Side-chain substitutions in a minibinder against a diadenosine hexaphosphate hydrolase

The target is diadenosine hexaphosphate hydrolase (ATP-forming) from Chloroflexota.

Target sequence: MNDIGALAMIFDEQGRTLLVHQTYDDCKWAFPGGRVELGEAPWEAAVRETKEETGLEVEIVRLISVYYFSDRETLGFHFLCRVIGGQMRVDGNEISEAAFFEPTQLPTPMTVPARQRLADALANCAQPTLRVYDRVEIIR

Starting binder: MKKEKELELEGFSKKHVEAFKKFFEELNESINDPKYDVEASLEQANRLVEIHKEFKKKRKEIKKK

A model of the two together, with the target as the first chain:
């Protein structure tokens, strides 16, 4: 499904968040994840893409947020995940680097919605957060 | 005719967004048992996917008019 994406939020024991450095377009830092495939559930895509991009095996803890991008009519799911196995390695094709960052020292470039996803996760609301964006800005 | 179709698609997009917000609010209000957090999350995701598919399908039908 080209119009649905799923992302994984992973924290280490120091409370740092895992981001991946993309090799294409604007070479942005983003959460692990990608497009949901035909016949695949959003959480399955988050798990699959995390393994492909970082080598980490994760399990779903809960849904953090759902973002709708009205300018492109796409839906994005963001799941809190826990590492249950694997060893970190980058795939080398679409991802050049994976690293943990302090929430107060995020890398650039990142999109405004990507930075908001971290804020929503840290707010730790009992209910998932729904947000709507009509454009995607990049912080450089 | 082209202008009329653009207005219908715009209106549908706004209703699409409102439907997602209403669904999320209703689902969140109905789920209050913390021992089912992961199951509730998966159920919410599934229902949101189905609502999204339905609005995309309706949007295609509007375009064919």
């Amino acid at each position: 499904m080209n119009d649905i994406g799923a992302l994984a939020m992973i924290f280490d024991e120091q409370g740092r968040t895992l981001l991946v450095h993309q090799t294409y377009d604007d070479c942005k830092w983003a959460f692990p994840g990608g497009r949901v495939e035909l016949g695949e559930a959003p959480w399955e895509a988050a798990v699959r893409e995390t393994k492909e991009e970082t080598g980490l095996e994760v399990e779903i803890v809960r849904l953090i947020s759902v973002y709708y991008f009205s300018d492109r009519e796409t839906l994005g799911f963001h799941f809190l995940c826990r590492v249950i196995g694997g060893q970190m390695r980058v795939d080398g094709n679409e991802i050049s680097e994976a690293a943990f960052f302090e929430p107060t020292q995020l890398p650039t470039p990142m999109t405004v919605p990507a930075r908001q996803r971290l804020a929503d996760a840290l707010a730790n609301c009992a209910q998932p957060t729904l947000r709507v964006y009509d454009r995607v800005e990049i912080i450089r | 005719m082209k202008k009329e179709k653009e207005l219908e698609l715009e209106g549908f997009s706004k209703k699409h967004v409102e439907a997602f917000k209403k669904f999320f609010e209703e689902l969140n209000e109905s789920i209050n048992d913390p021992k089912y957090d992961v199951e509730a999350s998966l159920e919410q995701a599934n229902r949101l996917v189905e609502i999204h598919k339905e609005f995309k399908k309706k949007r295609k039908e509007i375009k064919k008019k």

All structures and effects described here are computational predictions, and none has been confirmed by experiment.

Trial 1 changes the binder from V to A at position 17 and from A to L at position 45. Predicted affinity falls sharply, so the starting design remains the parent, the best design so far. Its V17, in the first helix, rests against target Y68 and V132, while A45, in the second, meets target W43 and F77. The variant cannot be placed reliably. Alanine may leave a gap or leucine may crowd the aromatic rings, but their effects cannot be separated.

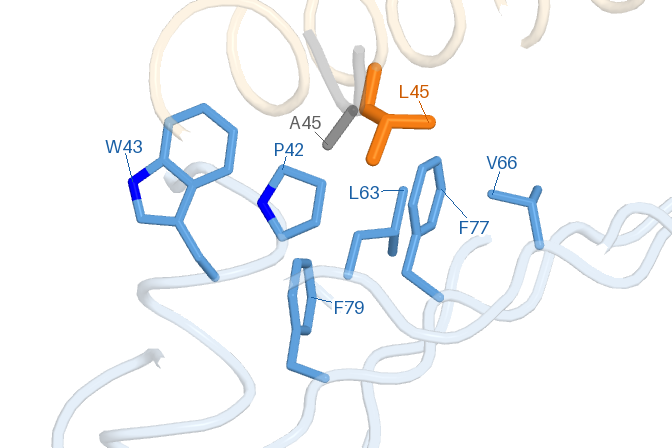
A to L at position 45, with the old side chain gray, the new one orange, and target residues including W43 and F77 blue. Here and below, any dashes link polar atoms that lie close in one sampled model; the text goes by what most predictions agree on, which may be fewer bonds.

Trial 2, L to E at position 42, gives a much poorer predicted binder. The parent's L42, in the second helix, lies against target W43, whereas the variant has no dependable binding geometry. A carboxylate is probably a poor replacement for the hydrocarbon covering this indole ring, since burying it costs hydration.

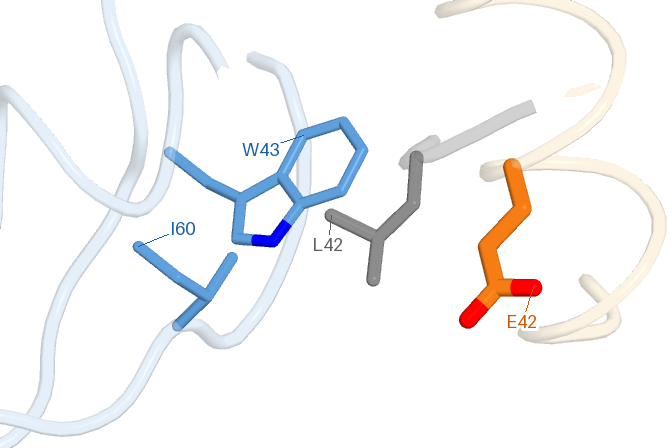
L to E at position 42, overlaid on the parent's pose beside target W43 and I60.

In trial 3, S to P at position 41 is predicted to be damaging. Binder S41 touches target R62 and L63 and hydrogen-bonds to the L63 backbone. The proline variant's placement is uncertain, but proline cannot donate a hydrogen bond and may also distort the second helix.

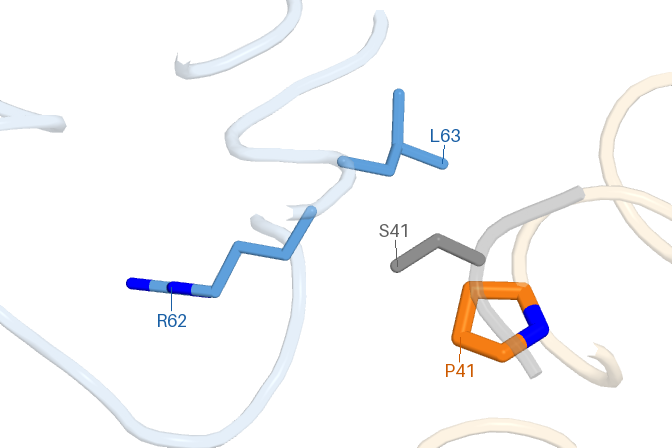
S to P at position 41, near target R62 and L63.

Trial 4 makes the substitution F to K at position 24, which is predicted to be tolerated, with essentially no change, and is not carried forward. From the first helix, F24 spans target V66, P128, T129 and L130. Lysine keeps only the L130 contact, while binder Y36 gains a hydrogen bond to the backbone of target L63. That bond and the lysine's methylene groups may together offset the missing ring.

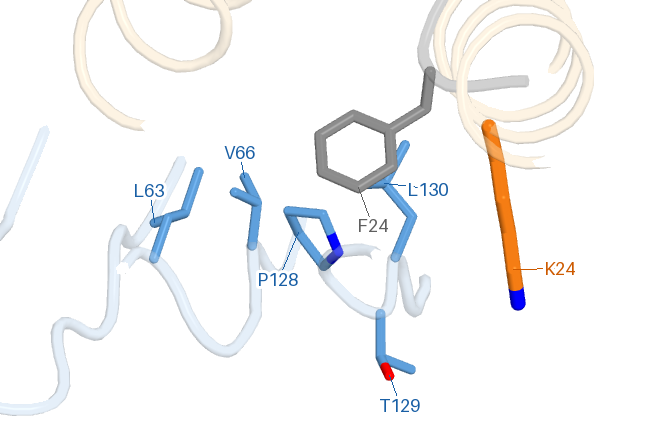
F to K at position 24, among target L63, V66, P128, T129 and L130.

Trial 5 combines F to P at position 20 with S to E at position 41, for a large predicted loss. In the parent, F20 sits against target Y68 and L75, and S41 bonds to the target backbone at L63. No trustworthy complex emerges for the variant. Proline both removes an aromatic ring and threatens the first helix, although the pairing leaves glutamate's share unknown.

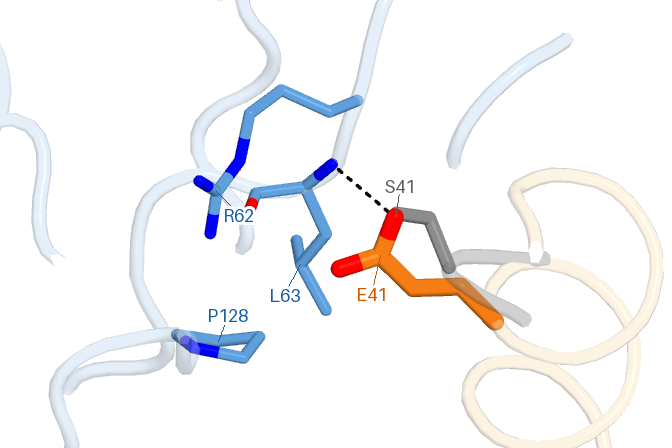
S to E at position 41, with target R62, L63 and P128.

With F to D at position 20 in trial 6, predicted affinity falls steeply. The phenyl ring that met target Y68 and L75 is gone, and the new contacts cannot be assigned with confidence. Short, charged aspartate seems ill suited to this largely nonpolar patch, and it is also a weak helix former.

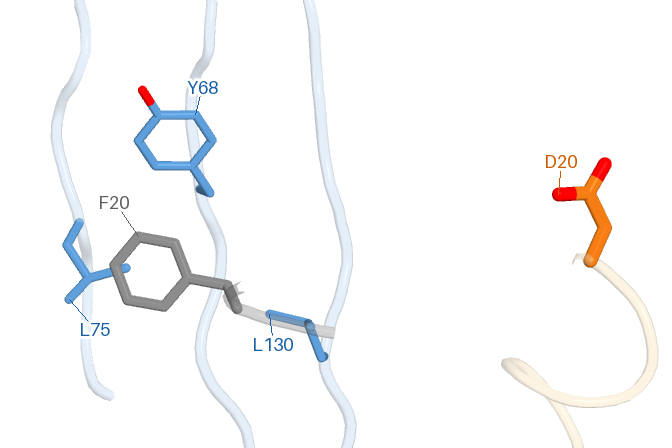
F to D at position 20, superimposed on the parent's pose near target Y68, L75 and L130.

Trial 7, L to D at position 42, is predicted to be severely damaging. Leucine's contact with target W43 gives way to an unresolved binding mode. Acids of two lengths now behave alike, which points to added charge or lost nonpolar surface more than to side-chain reach.

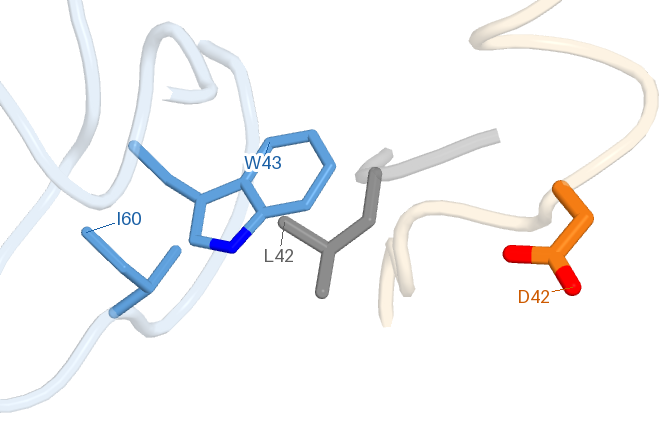
L to D at position 42, laid over the parent's pose with target W43 and I60.

Trial 8 pairs A to M at position 45 with K to R at position 56, and the result is a poorer predicted binder. The parent's A45 fits against target W43 and F77, and its K56 forms salt bridges with target D3 and E73. The variant's contacts are uncertain. Arginine preserves the positive charge, so methionine's bulk is a plausible cause, but neither substitution is tested alone.

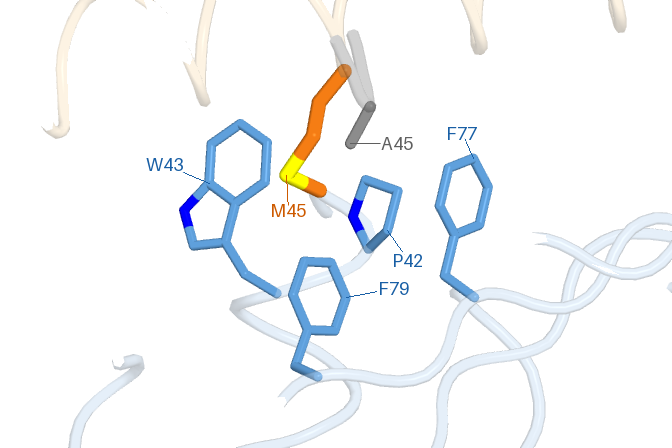
A to M at position 45, overlaid on the parent's pose among target P42, W43, F77 and F79.

In trial 9, S to A at position 13 and L to S at position 42 bring a large predicted loss. Binder S13, in the first helix, only grazes target E73, whereas L42 leans on target W43. Although the variant has no reliable placement, it suggests that even a neutral polar residue cannot replace this leucine, with the caveat that position 13 also changes.

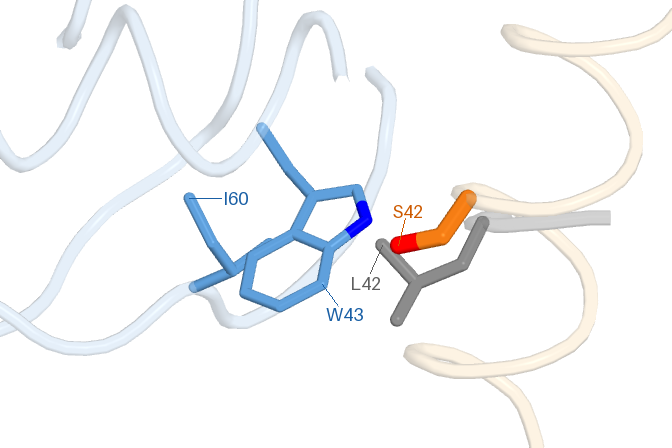
L to S at position 42, beside target W43 and I60.

Trial 10 introduces F to Y at position 20 and K to P at position 53. The variant is a far poorer predicted binder. Parent F20 contacts target Y68 and L75, and parent K53 contacts target M1; where their replacements sit is unclear. The tyrosine hydroxyl might be buried without a partner, proline might break the second helix, or both.

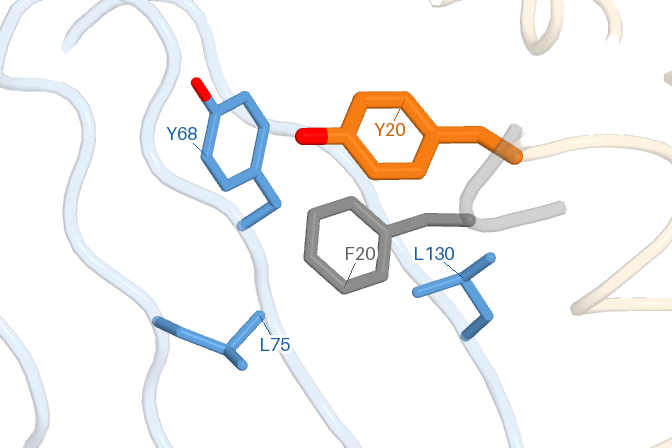
F to Y at position 20, superimposed on the parent's pose with target Y68, L75 and L130.

Trial 11 changes H to Y at position 16 and V to I at position 17. Predicted affinity rises, and this variant becomes the parent. Both new residues lie against target Y68, as the old ones did, but histidine's hydrogen bond to it disappears, along with valine's contact with target V132. Binder L48 also loses touch with target V66. The larger side chains may cover Y68 more effectively, though the contacts alone do not explain the gain or show which substitution provides it.

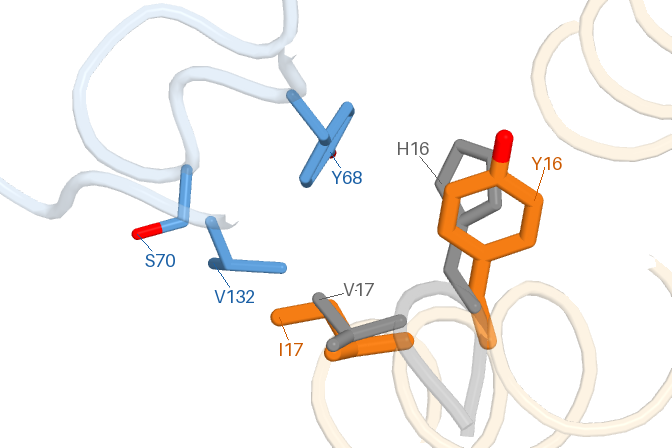
H to Y at position 16 and V to I at position 17, near target Y68, S70 and V132.

In trial 12, K to L at position 35 and V to W at position 38 are together predicted to be highly damaging. Binder K35 lies in a loop and has no consistent partner on the target, while V38, in the second helix, meets target I60 and V61. The variant adopts no convincing pose. Tryptophan may be too large for valine's place, though an effect of leucine on the loop cannot be excluded.

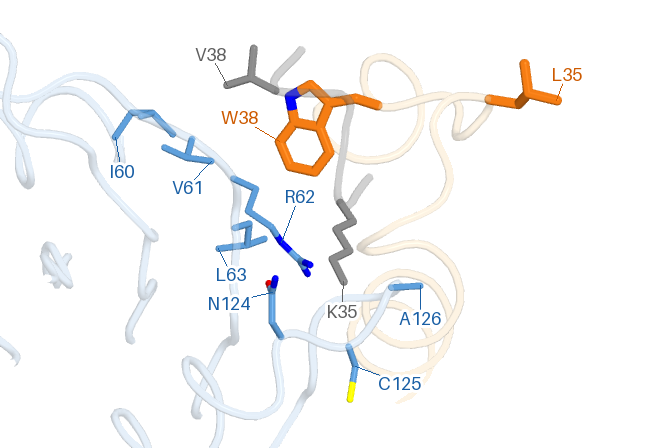
K to L at position 35 and V to W at position 38, overlaid on the parent's pose near target residues including I60, V61, R62 and A126.

Trial 13 joins S to A at position 41 with V to Y at position 49, and predicted affinity falls far below the parent's. Binder V49 nestles among target I4, P42 and F77, where tyrosine may not fit. Alanine, meanwhile, removes the hydroxyl from a residue that hydrogen-bonds to target L63. With the variant's geometry uncertain, either could be responsible.

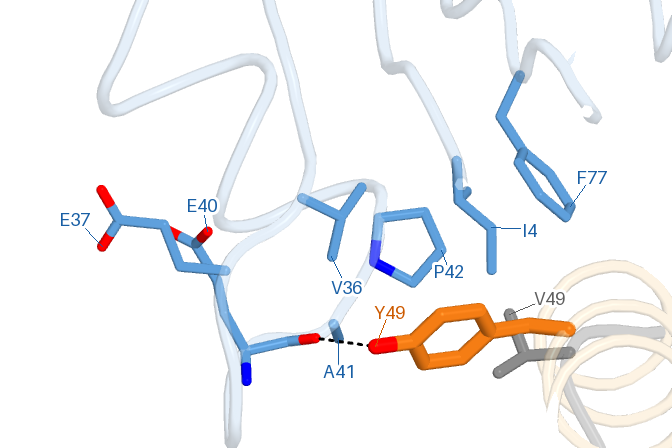
V to Y at position 49, with target residues including I4, P42 and F77.

Trial 14 tests S to E at position 41 alone and yields a large predicted loss, leaving the parent unchanged. Glutamate retains serine's contacts with target R62 and L63, including the backbone hydrogen bond. Elsewhere, binder K21 and V38 part from target L130 and I60, respectively, and binder N28 loses a hydrogen bond to the backbone of target P128. Binder I17, F20 and L27 gain contacts with target V132, Y68 and P128, in that order. The longer side chain may shift the binder into a position that suits its other residues less well.

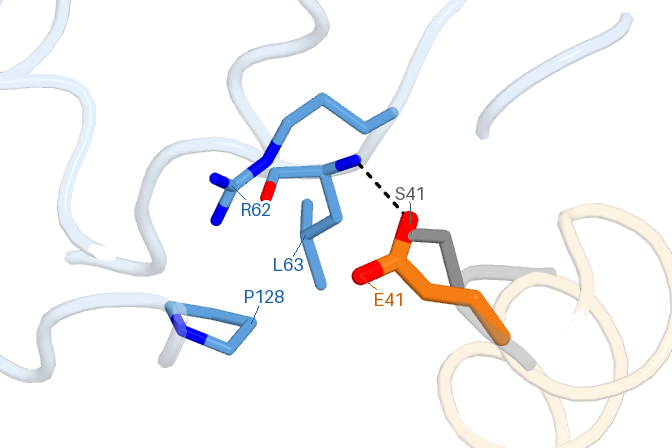
S to E at position 41, alongside target R62, L63 and P128.

Trial 15 makes F to L at position 20 and A to T at position 45. The pair is predicted to be advantageous, and both pass into the parent. Whereas F20 had come to rest on target L75 and L130, L20 meets target Y68. T45 keeps alanine's contacts with target W43 and F77 and adds P42. Binder I17 and F55 gain target V132 and E73, respectively, while the K21 contact and N28 hydrogen bond are again lost. A smaller hydrophobe on one helix and a modestly larger residue on the other may improve the fit, but neither can be credited alone.

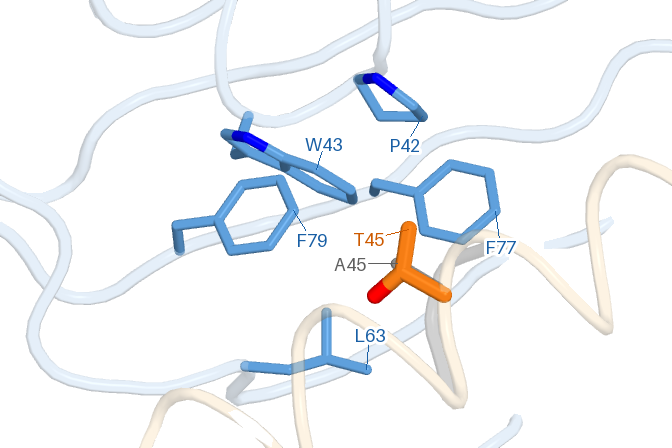
A to T at position 45, among target P42, W43, L63, F77 and F79.

Trial 16 applies S to E at position 41 to this new parent. It gives a better predicted binder and is retained. Like the serine it replaces, E41 touches target L63 and hydrogen-bonds to its backbone. Binder T45 trades target P42 and W43 for L63 and F79, binder L42 also reaches F79, and binder V38 leaves target I60. The parents in trials 14 and 16 differ only at positions 20 and 45, so one or both of those substitutions reverse glutamate's effect, perhaps by letting the second helix settle toward F79.

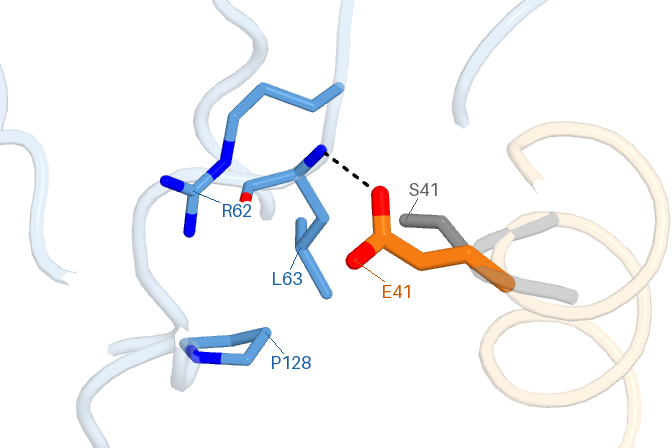
S to E at position 41, shown with target R62, L63 and P128.

The best design overall is that of trial 16, a far better predicted binder than the start. It carries Y16, I17, L20, E41 and T45, and its interface is modelled with confidence.

Final binder: MKKEKELELEGFSKKYIEALKKFFEELNESINDPKYDVEAELEQTNRLVEIHKEFKKKRKEIKKK

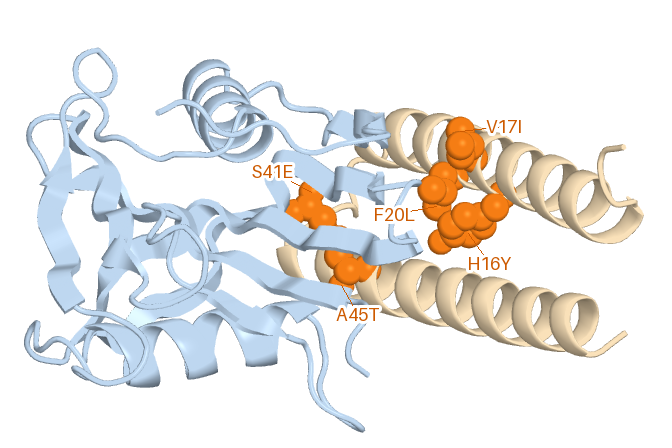
The whole final complex, with the target pale blue, the binder pale orange and the side chains that differ from the start as orange spheres.

Against this target, the predictions favor two helices presenting a mostly nonpolar face. On the first, aromatic or aliphatic residues at positions 16, 17 and 20 gather around target Y68, with tyrosine, isoleucine and leucine the best combination tried. Binder F24, L27, N28 and I31 cover the target stretch from Q127 to L130, although position 24 also accepts lysine in the starting design.

On the second helix, they favor leucine at 42 against target W43 and F79, and compact residues near target F77, such as threonine at 45 and valine at 49. Position 41 hydrogen-bonds to the backbone of target L63, with glutamate preferred over serine only in the design bearing L20 and T45. Binder H52, K56 and R59 provide polar and positive partners for target D3 and E73, though their contributions are never isolated. The predictions argue against acidic residues at 20 and 42 and proline within the helices. Less certainly, because the evidence comes from paired substitutions, they also disfavor serine at 42 and bulky side chains at 38, 45 and 49.